Researcher: What surface does this nanobody cover on its target, the large ribosomal subunit protein uL22c from Ochrophyta?

The target sequence is: MTKLMKTVSASSKYIRISPNKINVIIMKIRGKSYKEALQILKYLPQRAGAIVWQTLYSAVSNAIHNYNFQKENLIIQEAYVNQGPILKRMRPRARGRGFAIEKKISHLTIRVCEI

The starting nanobody is: QVQLVESGGALVQPGGSLRLSCAASGFTDGDFLSRWYRQAPGKEREWVAGIVSVQDIKSYEDSVEGRFTISRDDARNTVYLQMNSLKPEDTAVYYCTKAPLSRSAEEIEEYWGQGTQVTVSS

A model of the two together, with the target as the first chain:
């Protein structure tokens, strides 16, 4: 027999950091408690770590305020990053040959549940 | 098809110990949340303990903390509840559950076993 377990998420979209950089961070926090995830994020690269922290904070705030979940019981059930639109920049050189520079955009989702 | 089977329920004297087992078949996700619930006659089902597979993160209901220990054996696809210092109040049908954590959905399927009876006679 099967029942449904509730999860709560938040997303950050149009992040100007590559999906690979974000994925390295979220792999470290996936499956961890909220408390442990905060400790991990405290020591990570300032820019990418801050965005992951902000998204986690939003998911936790949604869980507490919308569903009355207890902060101390939260785990990161899922975290993933998707590639958003690719920003193409052409860098023309003298003598006519340009090449594309692609800037990858990320969409981050963090999902929590109670243990 | 996922199936969970609880075992180990028995009649025991107050102060005794039991170990419940929850064997899963057909459950293949390596990242999971597993819980124990119990339901006494005439009462609502209550959460007892939970374990997250990734780091053995464990949590317990206040009245069992210090007496019960949840654990797992991944090679046997089995979750355990070690129950020590049993009291008559622990008398209930105990259910185990398992839910995959690798699913991206607002609601995740949580599989349930049939239950095993624990009776603590005074």

Modeller: It covers the strands at both ends of the target chain, a neighbouring strand and nearby loops. CDR3 runs along the N-terminal strand, while CDR1 and CDR2 sit near the C-terminus. The structures are computed, and every outcome is inferred from them rather than measured. Numbering is sequential along each chain, without an antibody scheme.

Researcher: Each step builds on the current lead, initially the starting design. Is R35G predicted to give a stronger binder, a weaker one or no change?

Modeller: A much weaker one. In CDR1, R35 lies against target M5 and I115 and hydrogen-bonds to the backbone of target E114. Glycine has no side chain to do either job, which probably explains why the variant has no reliable docking position.

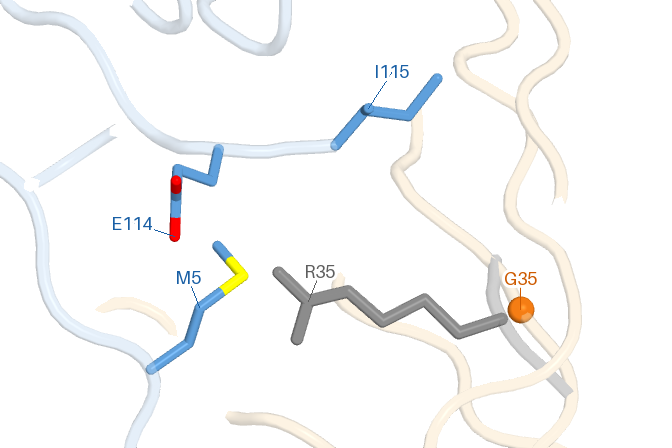
R35G overlaid on the earlier pose, with the old side chain gray, the new residue orange and target M5, E114 and I115 blue. Throughout, dashed lines are the polar contacts of just the one model drawn; the text goes by what most predictions agree on, which may be fewer bonds.

Researcher: True or false: A105P is expected to favor binding over the current lead.

Modeller: False; it is expected to disfavor binding strongly. The backbone of A105, in CDR3, hydrogen-bonds to target T7 and R111. Proline lacks an amide hydrogen and restricts the backbone, so it may disrupt that arrangement, though the variant's placement is too uncertain to tell.

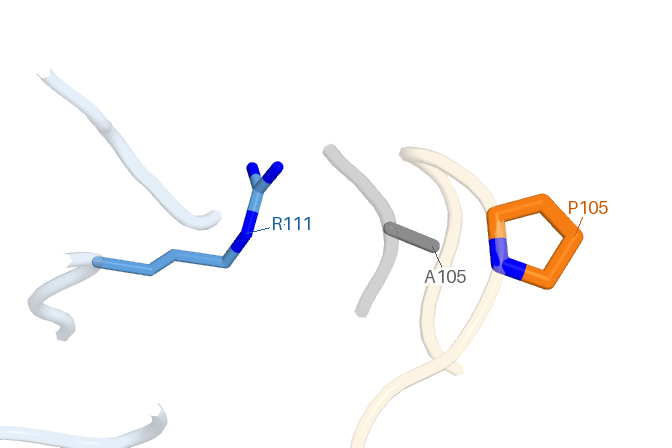
A105P overlaid on the earlier pose, with target R111.

Researcher: How does I108E stack up against the current lead?

Modeller: Far behind on predicted binding. I108, in CDR3, pairs backbone to backbone with target M5 and rests against it. With glutamate, no convincing complex emerges, plausibly because burying a charge beside methionine is costly.

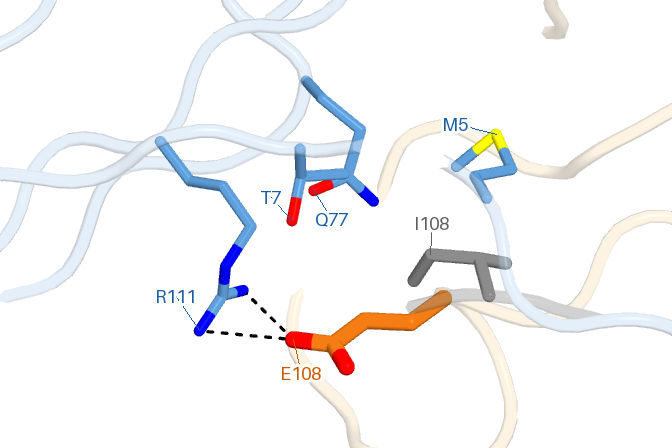
I108E with target M5, T7, Q77 and R111.

Researcher: Imagine the current lead with only L101T changed. How would its affinity compare?

Modeller: Predicted affinity is lower. L101, in CDR3, leans on target Q77 and hydrogen-bonds to it through its own backbone. Threonine is shorter and branches near the backbone, so it may fit less well, but its contacts cannot be assigned reliably.

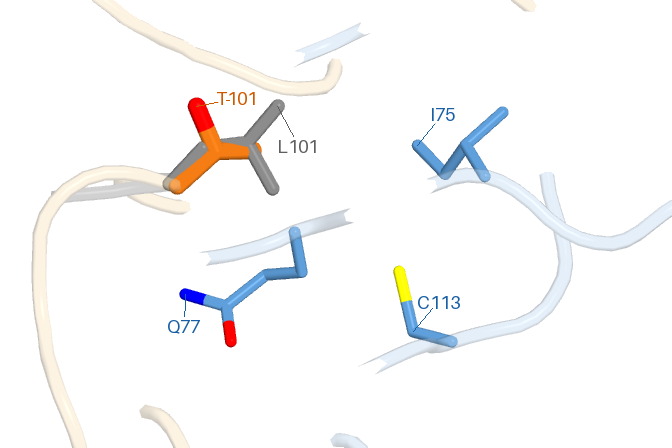
L101T with target I75, Q77 and C113.

Researcher: Where does S104W belong: stronger, weaker or unchanged?

Modeller: Weaker, by prediction. S104, in CDR3, hydrogen-bonds to target Y80. Tryptophan gives up that bond and lies against target E78 and Y80 instead. The added bulk apparently does not repay the loss of a well-placed hydroxyl.

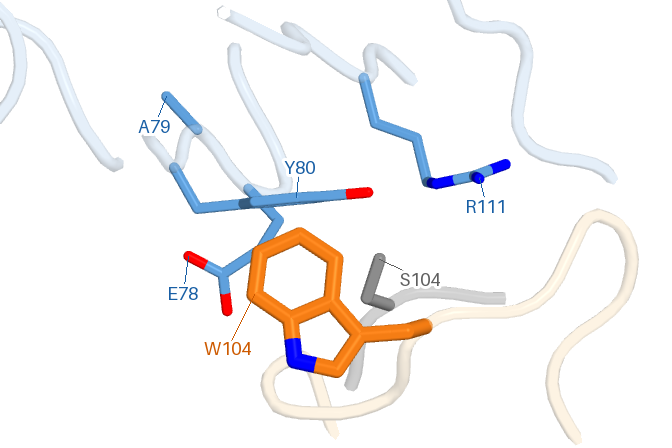
S104W with target E78, Y80 and R111.

Researcher: Is it true that S104G would favor binding?

Modeller: No, it is predicted to disfavor it. Glycine also removes the hydroxyl that reaches target Y80, and the binding geometry becomes uncertain. With larger and smaller residues both falling behind, that hydrogen bond looks useful, although glycine may also loosen the loop.

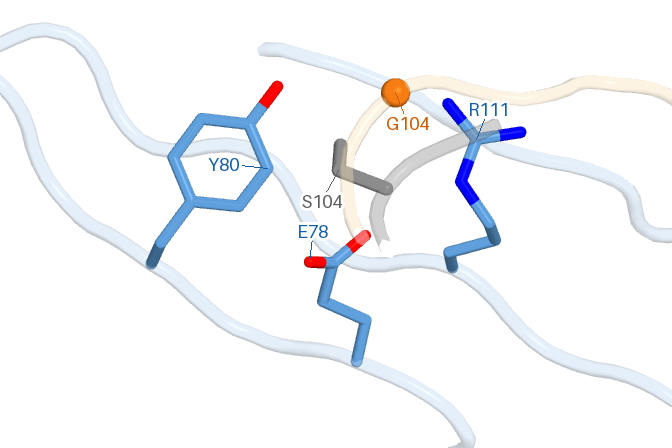
S104G with target E78, Y80 and R111.

Researcher: How does L101Y fare against the current lead?

Modeller: It is far behind in modelled binding. Leucine's fit against target Q77 gives way to a complex that cannot be placed with confidence. A long, rigid aromatic side chain may be hard to accommodate here.

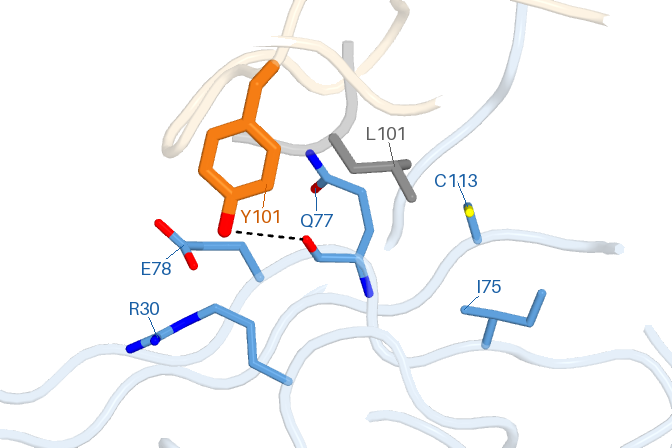
L101Y with target R30, I75, Q77 and E78.

Researcher: Suppose I57Q and E110S come together. What happens to affinity?

Modeller: It is predicted to fall. I57, in CDR2, touches target K32, while E110, in CDR3, pairs its backbone with that of target K3. Glutamine is less hydrophobic, and serine removes a negative charge near a lysine. Either could matter, but the mutations are not separated and the new pose is unreliable.

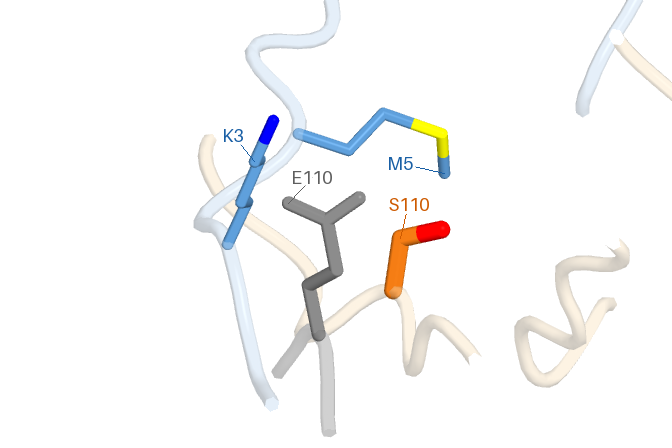
E110S with target K3 and M5.

Researcher: Sort I51L for me: stronger, weaker or no change?

Modeller: Essentially no predicted change. I51, in CDR2, has no consistent target contact, and leucine only grazes target I115. A conservative swap at the margin seems to matter little, and the starting design remains the current lead.

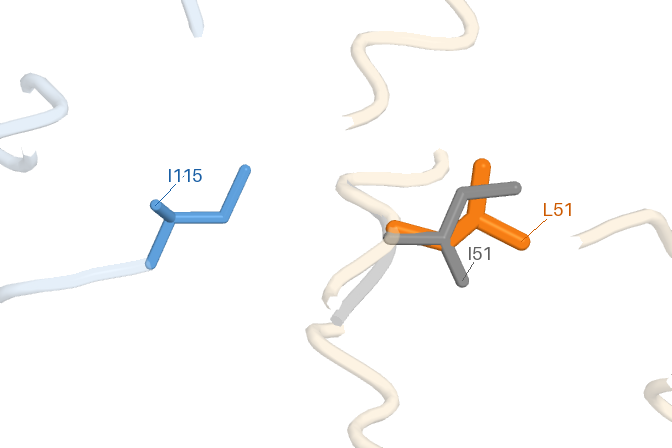
I51L with target I115.

Researcher: True or false: I57Y would favor binding.

Modeller: True, by a large predicted margin. Where isoleucine meets target K32, tyrosine settles against target S33, I75 and I115. Its broad ring probably covers the hydrophobic patch formed by those isoleucines. I57Y is carried forward in the current lead.

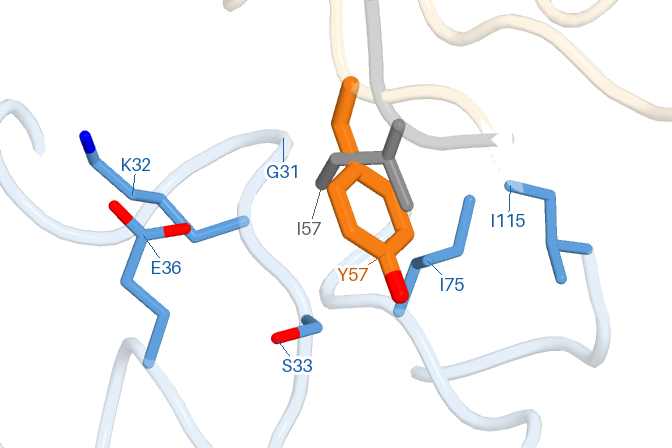
I57Y with target K32, S33, I75 and I115.

Researcher: Where does L101H stand against that lead?

Modeller: Far behind in computed binding. Histidine leaves target Q77 to touch and hydrogen-bond with target E78. Binder R103 also loses its backbone bond to Q77, and binder L33 and V52 come off target I115. New contacts form from binder V54, Q55 and Y57 to target R30, M27 and E36, respectively. This suggests a shifted interface whose gains do not cover its losses.

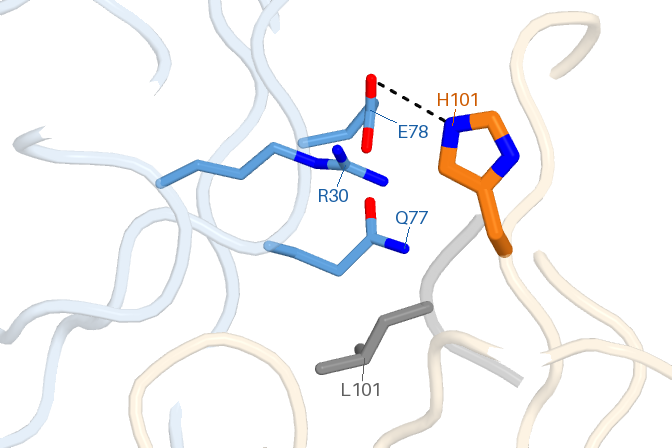
L101H with target R30, Q77 and E78.

Researcher: Picture the current lead with both G30D and E106D. How would affinity compare?

Modeller: It is predicted to be higher, and both mutations are kept. Binder position 30, in CDR1, has no persistent target contact before or after. In CDR3, D106 retains the backbone bonds to target T7 and adds a salt bridge to target R111. Binder Q55 also gains contact with target G31. The salt bridge is a tempting explanation, but this step cannot credit either mutation alone.

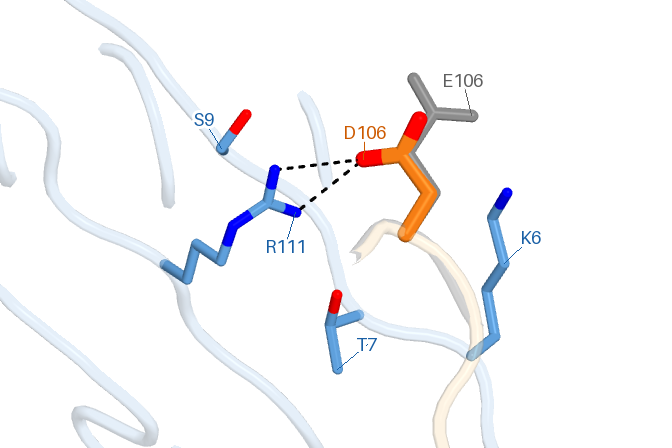
E106D with target K6, T7, S9 and R111.

Researcher: Does R35S count as stronger, weaker or unchanged?

Modeller: Much weaker in the prediction, with no dependable bound arrangement. Serine can hydrogen-bond, but is probably too short to reach the backbone of target E114 or cover target M5 and I115. As with glycine, arginine's reach appears to be missed.

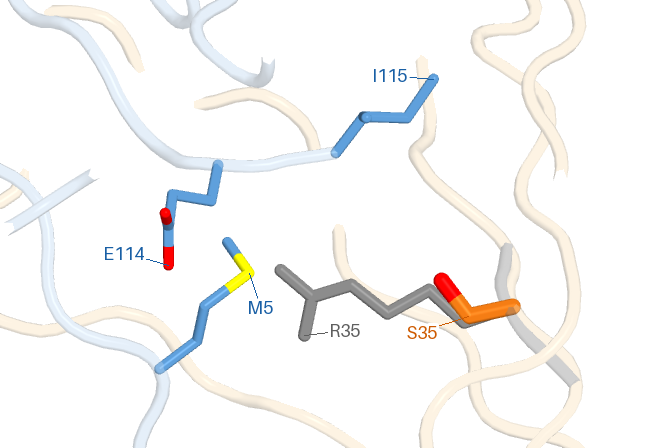
R35S overlaid on the earlier pose, with target M5, E114 and I115.

Researcher: Q55S would favor binding: true or false?

Modeller: True, as modelled, and it joins the current lead. Q55, in CDR2, touches target G31 and K32 and hydrogen-bonds to K32. Serine keeps both neighbours but bonds to the G31 backbone instead, while binder V52 loses contact with target I115. A short polar side chain may suit this loop because it has less flexibility to give up.

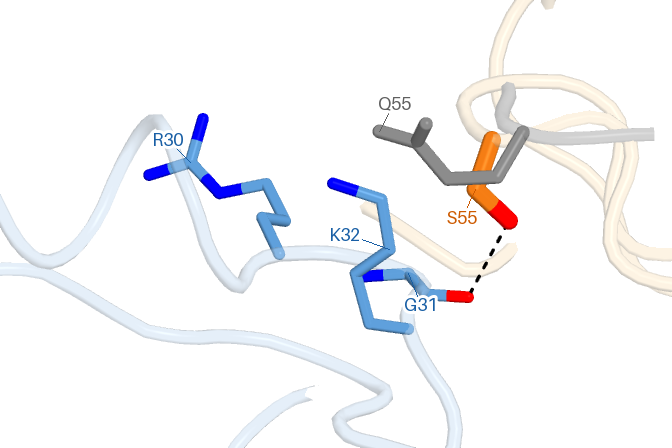
Q55S with target R30, G31 and K32.

Researcher: How does D106E measure up to the current lead?

Modeller: Roughly level on predicted binding, so D106 stays. Restoring glutamate preserves the backbone bonds to target T7 and drops the salt bridge to target R111. That bridge therefore seems to add little in this background. G30D may have contributed to the earlier gain, but the contacts do not explain how.

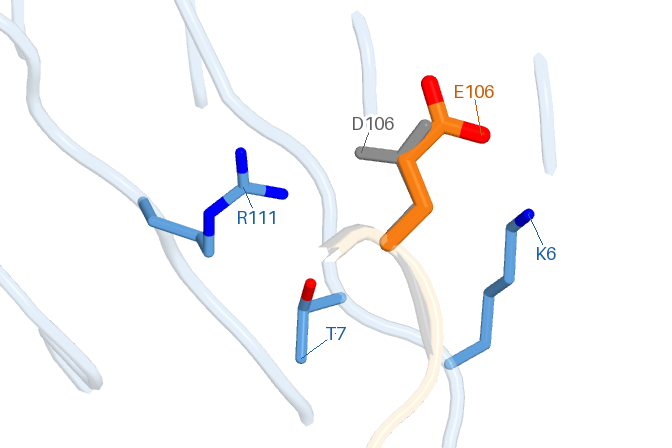
D106E with target K6, T7 and R111.

Researcher: Imagine a version differing only by I108W. What of its affinity?

Modeller: Expected affinity is far lower. In the current lead, I108 nestles against target M5, T7 and Q77. Tryptophan keeps the backbone pairing and the T7 and Q77 contacts, but no longer packs against M5. Binder L33 also loses target M5, binder S55 stops resting on target G31, and binder L101 loses its bond to target Q77. Binder V54, R103 and E110 pick up target G31, E78 and M5, respectively, so the large ring seems to force a poorer fit across the interface.

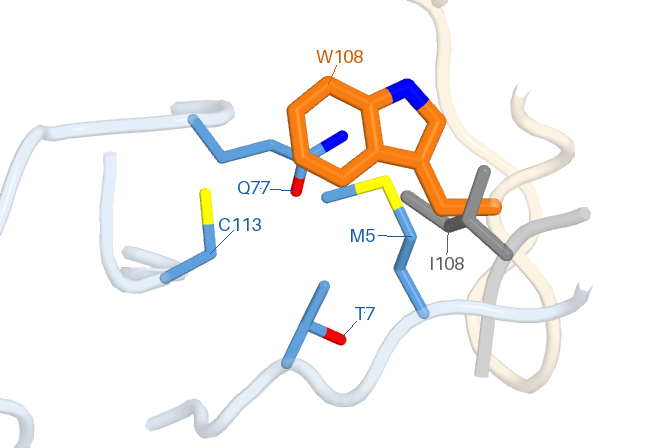
I108W with target M5, T7, Q77 and C113.

Researcher: Which design is best overall?

Modeller: The one carrying G30D, Q55S, I57Y and E106D. Its predicted binding is far better than the start's, and its interface is modelled with confidence.

Its sequence is: QVQLVESGGALVQPGGSLRLSCAASGFTDDDFLSRWYRQAPGKEREWVAGIVSVSDYKSYEDSVEGRFTISRDDARNTVYLQMNSLKPEDTAVYYCTKAPLSRSADEIEEYWGQGTQVTVSS

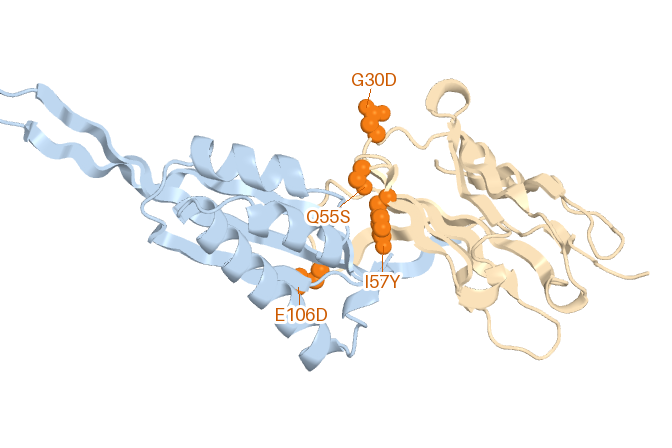
The final complex, with the target pale blue, the binder pale orange and side chains that differ from the start as orange spheres.

Researcher: What does this target want from a binder?

Modeller: The predictions favor backbone pairing along its N-terminal stretch, with binder D106, I108, E110 and W112 meeting target T7, M5, K3 and M1. They prefer medium-sized aliphatic side chains at binder 108 and 101: isoleucine against target M5 and leucine against target Q77. Binder R35 supplies reach across target M5 and I115, and binder S104 offers a small hydroxyl to target Y80. In CDR2, they favor tyrosine at 57 over target I75 and I115, and serine at 55 beside target G31. Either acidic residue serves at binder 106.

On the binder, they argue against shortening R35, proline at 105, glutamate or tryptophan at 108, threonine or the aromatics tried at 101, and glycine or tryptophan at 104. Added contacts are not expected to help when they displace the fit around target M5, Q77 and I115.